# Mutations in a minibinder against a KOW domain-containing protein

The target was a KOW domain-containing protein from Heliorestis.

Target sequence: MDKKLPVRKKRVRPKSIVSPLQYRKRARALLGKVVVLQTRFRTFVGCLVEVKKGYVALKVFSRVGRVFITIRIPVRSIRRLIAFPCP

Starting binder sequence: DDAFDQIYHLFVEQFGKEDPKFEKLLKNMGKAKTKKELKKAFKKADKYIKKLIKEEKKKKNKNMLKTLKGLIKFLFKEKLKEIEEEEANQ

The predicted pose of the binder on its target:
């Protein structure tokens, strides 16, 4: 159960070849936009509100509080970050 | 924590009102476990948001609805791939 299953066939996408610094530069261009942010375990949809060296901040709806909250997601955990350019 | 639920609450925040029909249509996409269920749920949700776009008069609101429509389609395609991969592994 340890080796083959979770990485390439389930939720993991081929990772970006860009460095963490270049990832942060791309993320800054998406500030204020609705984004899809995928980590190993979750897909987040929300508004990108902050980009820092070690994390990005996403405004998402919290079911627990039934309000929007800001969550911080470590840059190293991000597998995919897509601005929603929906025409 | 379903991404489709996030789409619904972005809608509620933007428009300042609930839409129980839209909520149910998005929930059905999130609950879908087979390709058939997902395709059926997507058709209904897509049809509904197209109707909302057509009826919306304010450009800002129309643009937001178009953004949400694209998010719905993107997440549909992602979830369809996940279901297909899961079925292929069995």
């Amino acid at each position: 159960m340890d080796k083959k299953l979770p990485v390439r066939k389930k939720r993991v996408r081929p990772k970006s070849i860009v460095s963490p610094l270049q990832y942060r530069k791309r993320a800054r261009a998406l500030l204020g936009k609705v984004v899809v942010l995928q980590t190993r375990f979750r897909t987040f949809v929300g508004c990108l509100v902050e980009v820092k060296k070690g994390y990005v901040a996403l405004k998402v709806f919290s079911r627990v509080g039934r309000v929007f909250i800001t969550i911080r997601i470590p840059v190293r955990s991000i597998r995919r970050l897509i601005a929603f350019p929906c025409p | 924590d379903d991404a489709f639920d996030q789409i619904y609450h972005l809608f509620v925040e933007q428009f300042g009102k609930e839409d129980p029909k839209f909520e149910k249509l998005l929930k059905n996409m999130g609950k879908a476990k087979t390709k058939k269920e997902l395709k059926k749920a997507f058709k209904k949700a897509d049809k509904y948001i197209k109707k909302l776009i057509k009826e919306e008069k304010k450009k800002k609101n129309k643009n937001m609805l178009k953004t949400l429509k694209g998010l719905i389609k993107f997440l549909f395609k992602e979830k369809l791939k996940e279901i297909e991969e899961e079925e292929a592994n069995q």

All structures and outcomes were computed, by comparing predicted interfaces, rather than measured.

1. The binder was altered by L71K. Its predicted grip on the target became far looser than that of the starting design, the first reference. Leu71, in helix 4, had rested against the target's Val45 and Phe84, whereas the variant could not be placed reliably on the target. A charged side chain was probably costly to bury against these nonpolar residues. The mutation was discarded.

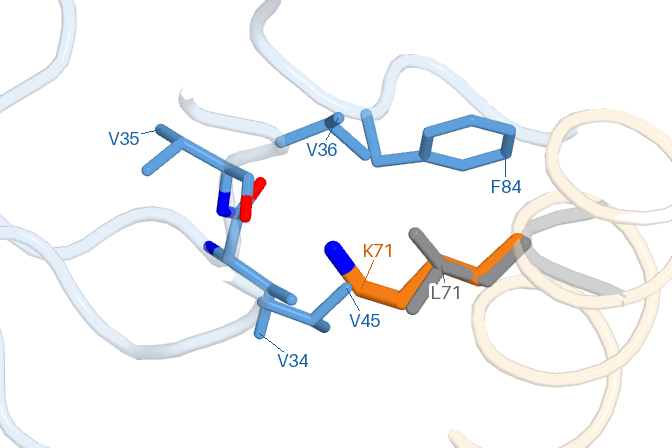
L71K overlaid on the reference pose, with the old side chain gray, the new one orange and target residues including Val45 and Phe84 blue. Only one of the repeated predictions is pictured each time, with dashes for its possible hydrogen bonds; a bond that most other predictions lack is treated as absent in the text.

2. The variant carrying A3F, Q6R and F74D was predicted to be a far worse binder than the reference and was dropped. In helix 1, Ala3 had grazed the target's Val45, while Gln6 had contacted Val45 and Phe61 and hydrogen-bonded to the latter's backbone. Phe74, in helix 4, had covered the target's Val36, Ile82 and Phe84, a patch unlikely to suit aspartate. No dependable complex emerged, and the three effects could not be separated.

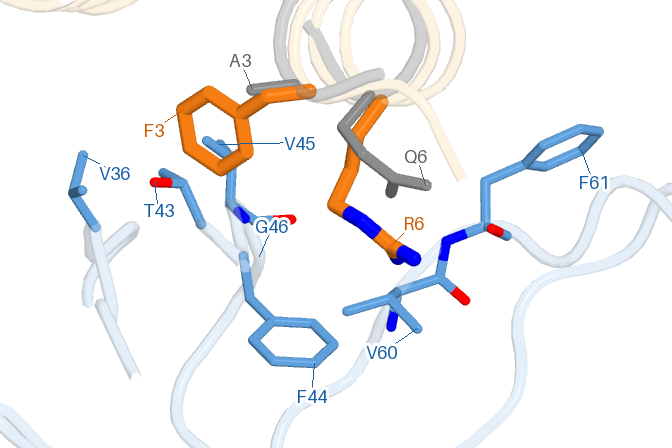
Q6R and A3F overlaid on the reference pose, near target residues Thr43, Val45 and Phe61.

3. With Q6P, K69P and L71N, computed affinity sank far below the reference, which was retained. The variant had no convincing placement. Gln6 and Leu71 had both met the target's Val45, while Lys69 in helix 4 had made no lasting contact. The prolines may have distorted their helices, or polar asparagine may have suited the nonpolar surface poorly.

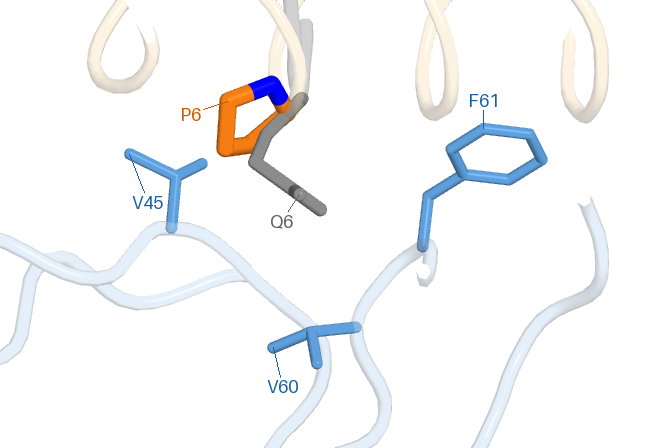
Q6P overlaid on the reference pose, with target residues Val45, Val60 and Phe61.

4. Per the model, D1W impaired recognition of the target, and it was not kept. Asp1, in the binder's terminal loop, had formed a salt bridge with the target's Arg42, while tryptophan found no stable partner. Elsewhere, the binder's Asn63 and Met64 replaced Lys66 against the target's Pro87, and its Lys81 approached the like-charged target residue Arg80. Poorer charge pairing plausibly explained the decline.

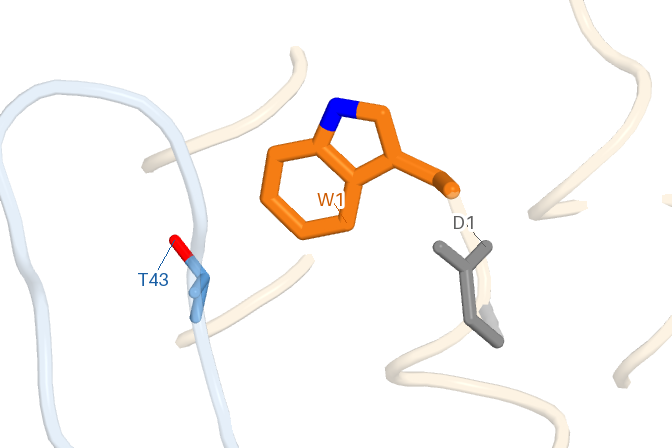
D1W near target residue Thr43, with the earlier binder overlaid on the new pose.

5. The binder was altered by D5E, E13R and D46E. Its predicted grip tightened, and this variant became the reference. In helix 1, Glu5 preserved the packing and salt bridge with the target's Arg63. Arg13 still lay against the target's Phe68, but exchanged a salt bridge with Lys59 for a like-charge pairing. Position 46, in helix 3, had no regular target contact before or after. These contacts did not explain the gain, and no single mutation could be credited.

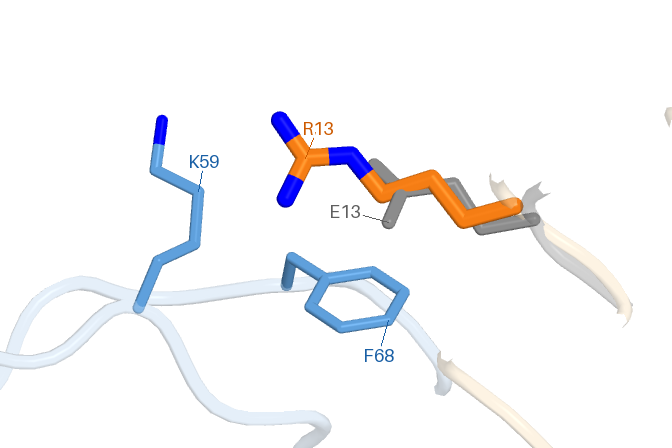
E13R beside target residues Lys59 and Phe68.

6. The K58N variant was modelled as a worse binder than the reference, so Lys58 stayed. Neither residue at this loop position made a persistent contact with the target. The binder's Glu5 lost its packing against the target's Arg63, but how the mutation brought this about was unclear.

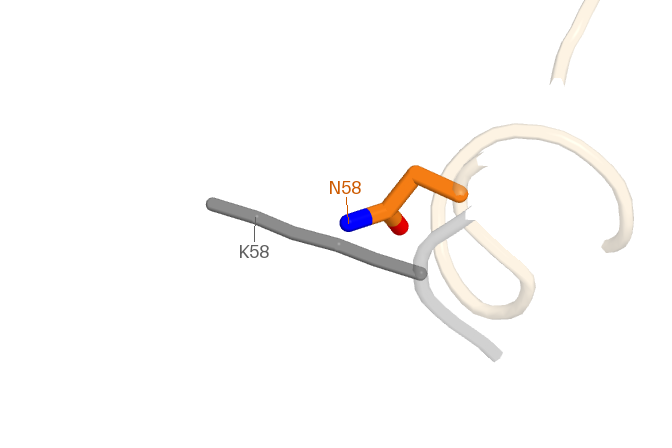
K58N, with no target residue near enough to be drawn.

7. The F74I variant's expected affinity fell far below the reference, and it was set aside. Phe74 had reached from helix 4 across the target's Val36, Arg80, Ile82 and Phe84, and with isoleucine the binding arrangement became uncertain. Nonpolar character alone appeared insufficient, perhaps because a smaller, branched side chain could not cover the same surface as the ring.

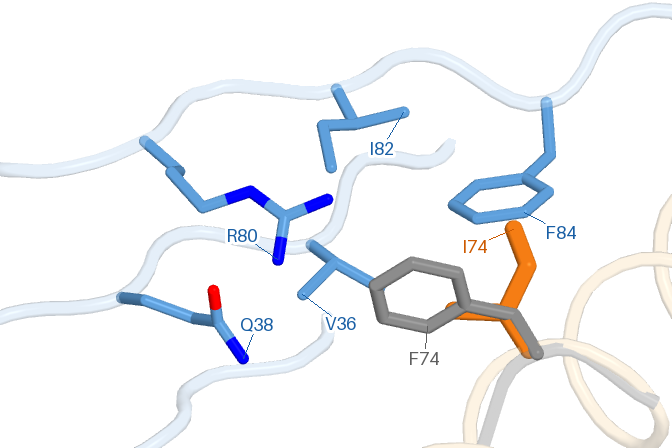
F74I overlaid on the reference pose, among target residues Val36, Arg80, Ile82 and Phe84.

8. Per the model, R13L severely impaired recognition of the target, and Arg13 was retained. Leucine kept the helix 1 contact with the target's Phe68 and removed the positive charge near Lys59, so the contacts offered no clear reason for the loss. One possibility was that this position preferred a flexible side chain with a charged tip, as both glutamate and arginine provided.

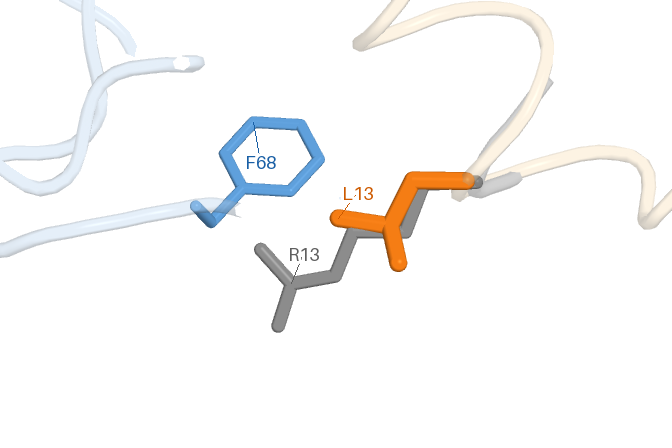
R13L beside target residue Phe68, with the earlier binder overlaid on the new pose.

9. The binder was altered by E5R, H9L and L71M. Its predicted grip loosened greatly, and none of the mutations was carried forward. Glu5 had paired with the target's Arg63, His9 in helix 1 had met Phe61 and Phe68, and Leu71 had touched Val34, Val45 and Phe84. The variant could not be positioned with confidence. Repulsion between the new Arg5 and the target's Arg63 was a plausible contributor, although this round did not isolate it.

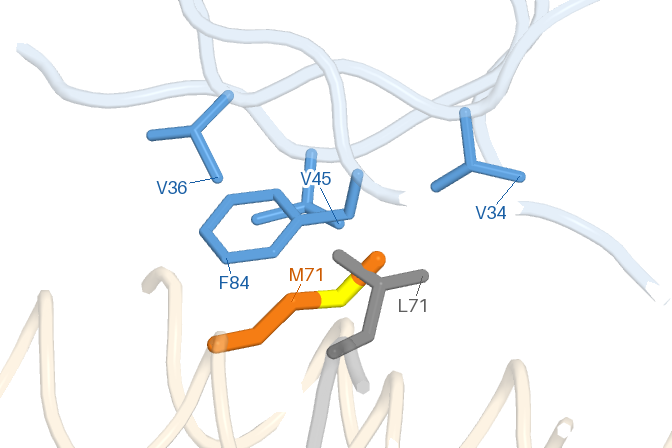
L71M among target residues Val34, Val36, Val45 and Phe84.

10. The variant combining H9M, R13V and T67L was predicted to bind far worse than the reference and was discarded. His9 and Arg13 had shared the target's Phe68, with His9 also reaching Phe61. Thr67, in helix 4, had contacted the target's Val34 and Phe84 and hydrogen-bonded to the Phe84 backbone, which a leucine side chain cannot do. No reliable complex was obtained, and any of these polar-to-nonpolar changes could have been responsible.

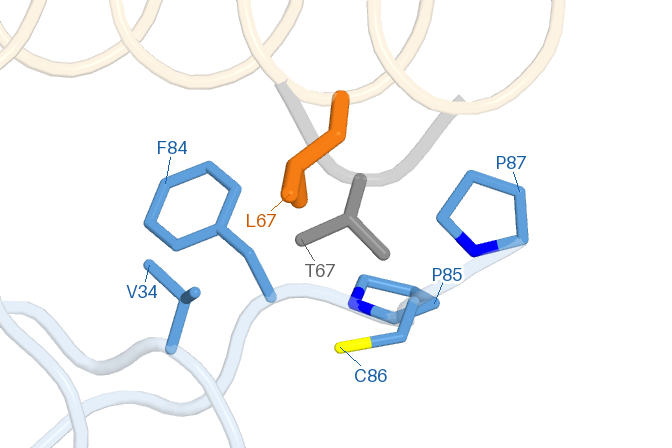
T67L near target residues Val34, Phe84 and Pro85.

11. The R13F variant's computed affinity dropped far below the reference, leaving Arg13 in place. Phenylalanine still touched the target's Phe68 and removed the like charge near Lys59. However, the binder's His9 and Leu10 both lost Phe68, and its Thr67 lost the target's Val34. The ring may have displaced its neighbours, and, together with round 8, the result suggested that nonpolar residues suited this position poorly.

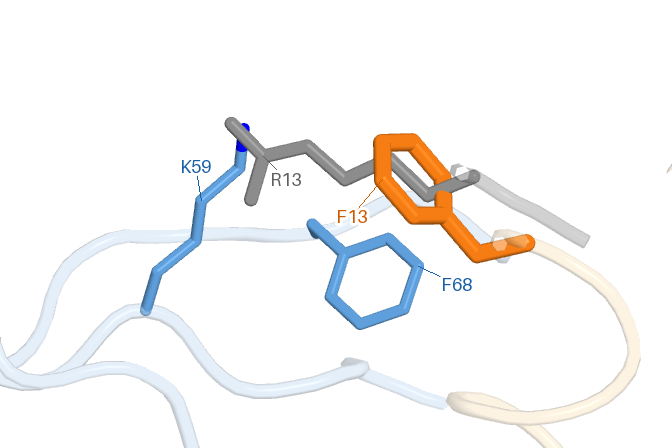
R13F beside target residues Lys59 and Phe68.

12. In the model, T67Y greatly impaired recognition of the target, and it was rejected. Thr67 had fitted against the target's Val34 and Phe84 while hydrogen-bonding to the Phe84 backbone, whereas the variant had no well-defined placement. Tyrosine also carries a hydroxyl, but at the end of a ring that was probably too bulky for this site.

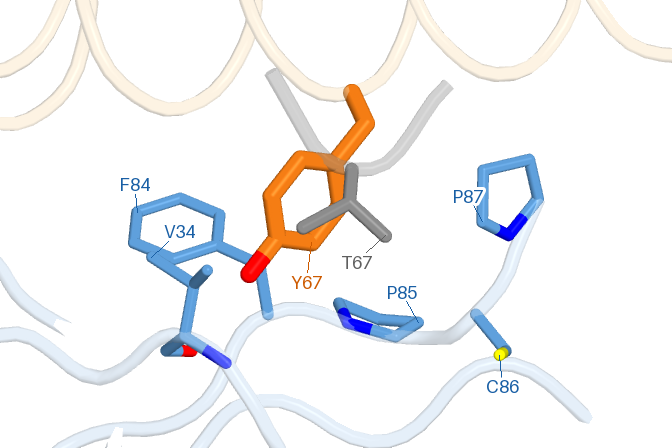
T67Y with target residues Val34 and Phe84 through Pro87.

13. The binder was altered by K66L. Its predicted grip was thereby tightened, and the mutation joined the reference. Lys66, in helix 4, had leaned on the target's Pro87, while leucine made no consistent target contact in this round. Direct packing therefore did not account for the gain. Removing a positive charge near a target rich in lysine and arginine may have helped.

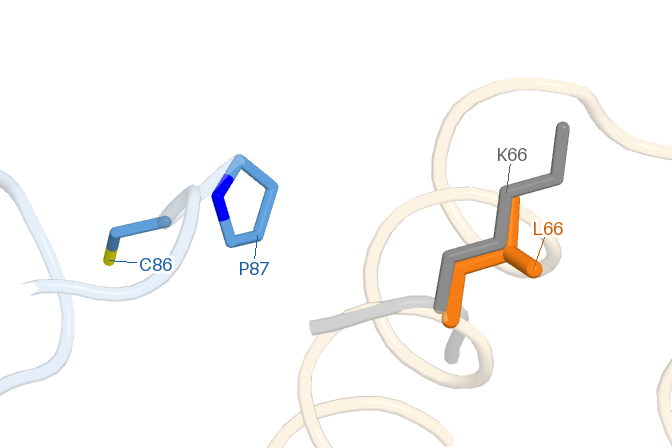
K66L near target residues Cys86 and Pro87.

14. The L71P variant was predicted to be a better binder than the reference and replaced it. Pro71 kept leucine's contacts with the target's Val45 and Phe84 and traded Val34 for Val36. In helix 1, Glu5 gained the target's Phe61, Ile7 gained Val45, and the Gln6 hydrogen bond moved from the backbone of Phe61 to that of Val45. The binder's Thr67 no longer packed against Phe84. Although proline often disrupts helices, its compact nonpolar ring may have let helix 1 settle more closely onto the target.

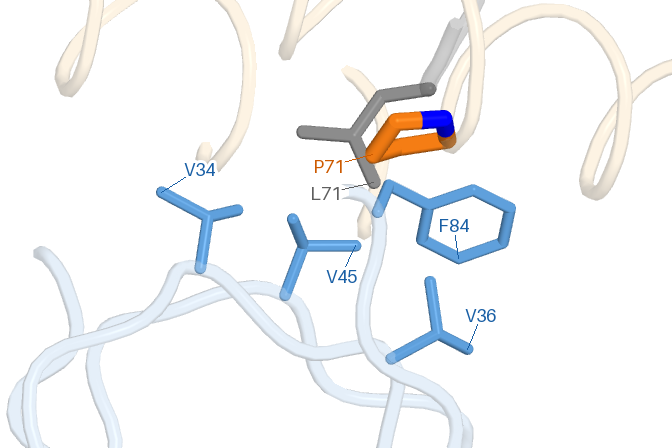
L71P among target residues Val34, Val36, Val45 and Phe84.

15. The L10K variant's expected affinity sank far below the reference, so Leu10 was kept. This helix 1 leucine had nestled among the target's Val34, Val45 and Phe68. Lysine only brushed Val34 and Phe68, and the binder's His9 also lost Phe68. As in round 1, a charge appeared poorly tolerated on this nonpolar surface.

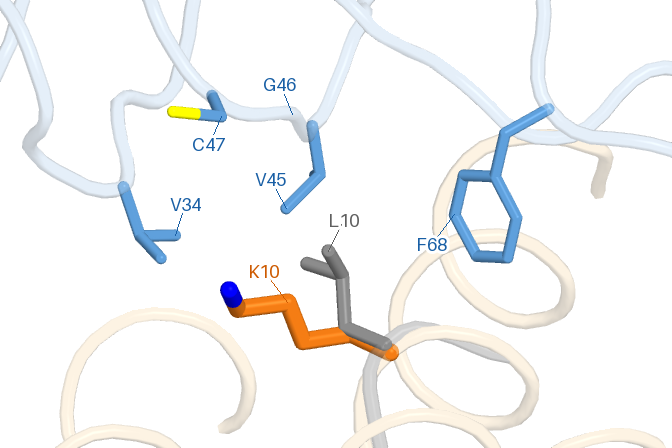
L10K near target residues Val34, Val45 and Phe68.

16. Per the model, L66Y sharply impaired recognition of the target, and it was not adopted. In the current reference, Leu66 lay against the target's Pro87. Tyrosine reached both Cys86 and Pro87, but the binder's Asn63 lost Cys86 and its Leu10 lost the target's Val34. The larger ring may have gained its local contact at the expense of the fit elsewhere.

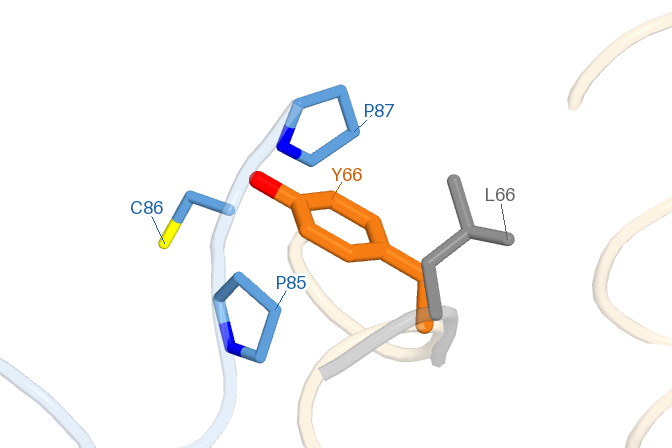
L66Y beside target residues Pro85, Cys86 and Pro87.

The best design came from round 14 and carried D5E, E13R, D46E, K66L and L71P. It was predicted to bind far better than the starting design, with a confidently modelled interface.

Final binder sequence: DDAFEQIYHLFVRQFGKEDPKFEKLLKNMGKAKTKKELKKAFKKAEKYIKKLIKEEKKKKNKNMLLTLKGPIKFLFKEKLKEIEEEEANQ

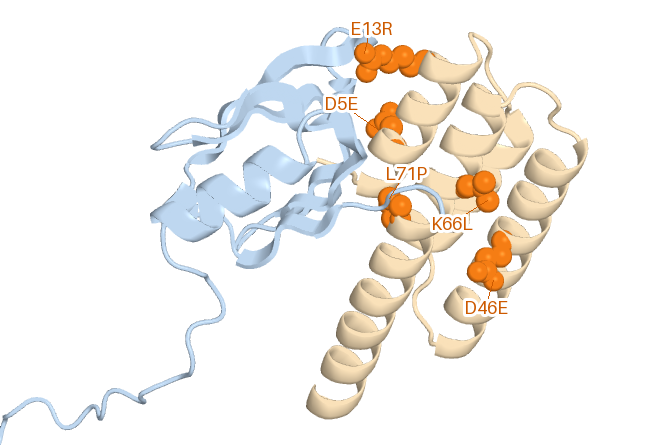
The final complex, with the target pale blue, the binder pale orange and the side chains that differ from the start as orange spheres.

Overall, the predictions favored a binder whose helices 1 and 4 covered the target's nonpolar surface of Val34, Val36, Val45, Phe61, Phe68, Ile82 and Phe84. On the binder, the core consisted of aliphatic Ile7 and Leu10, small Thr67, compact Pro71 and aromatic Phe74. His9 lay against the target's Phe61 and Phe68, and Gln6 supplied a hydrogen bond to its backbone, although neither was mutated alone.

Around this core, the favored design placed acidic residues opposite target arginines, with Glu5 facing Arg63 and Glu78 facing Arg80, and it retained Asp1 over tryptophan. Arginine was preferred to leucine or phenylalanine at binder position 13, despite the target's nearby Lys59, and leucine was preferred to lysine or tyrosine at 66. The predictions also argued strongly against lysine at 10 or 71, a bulky ring at 67, and loss of the aromatic ring at 74.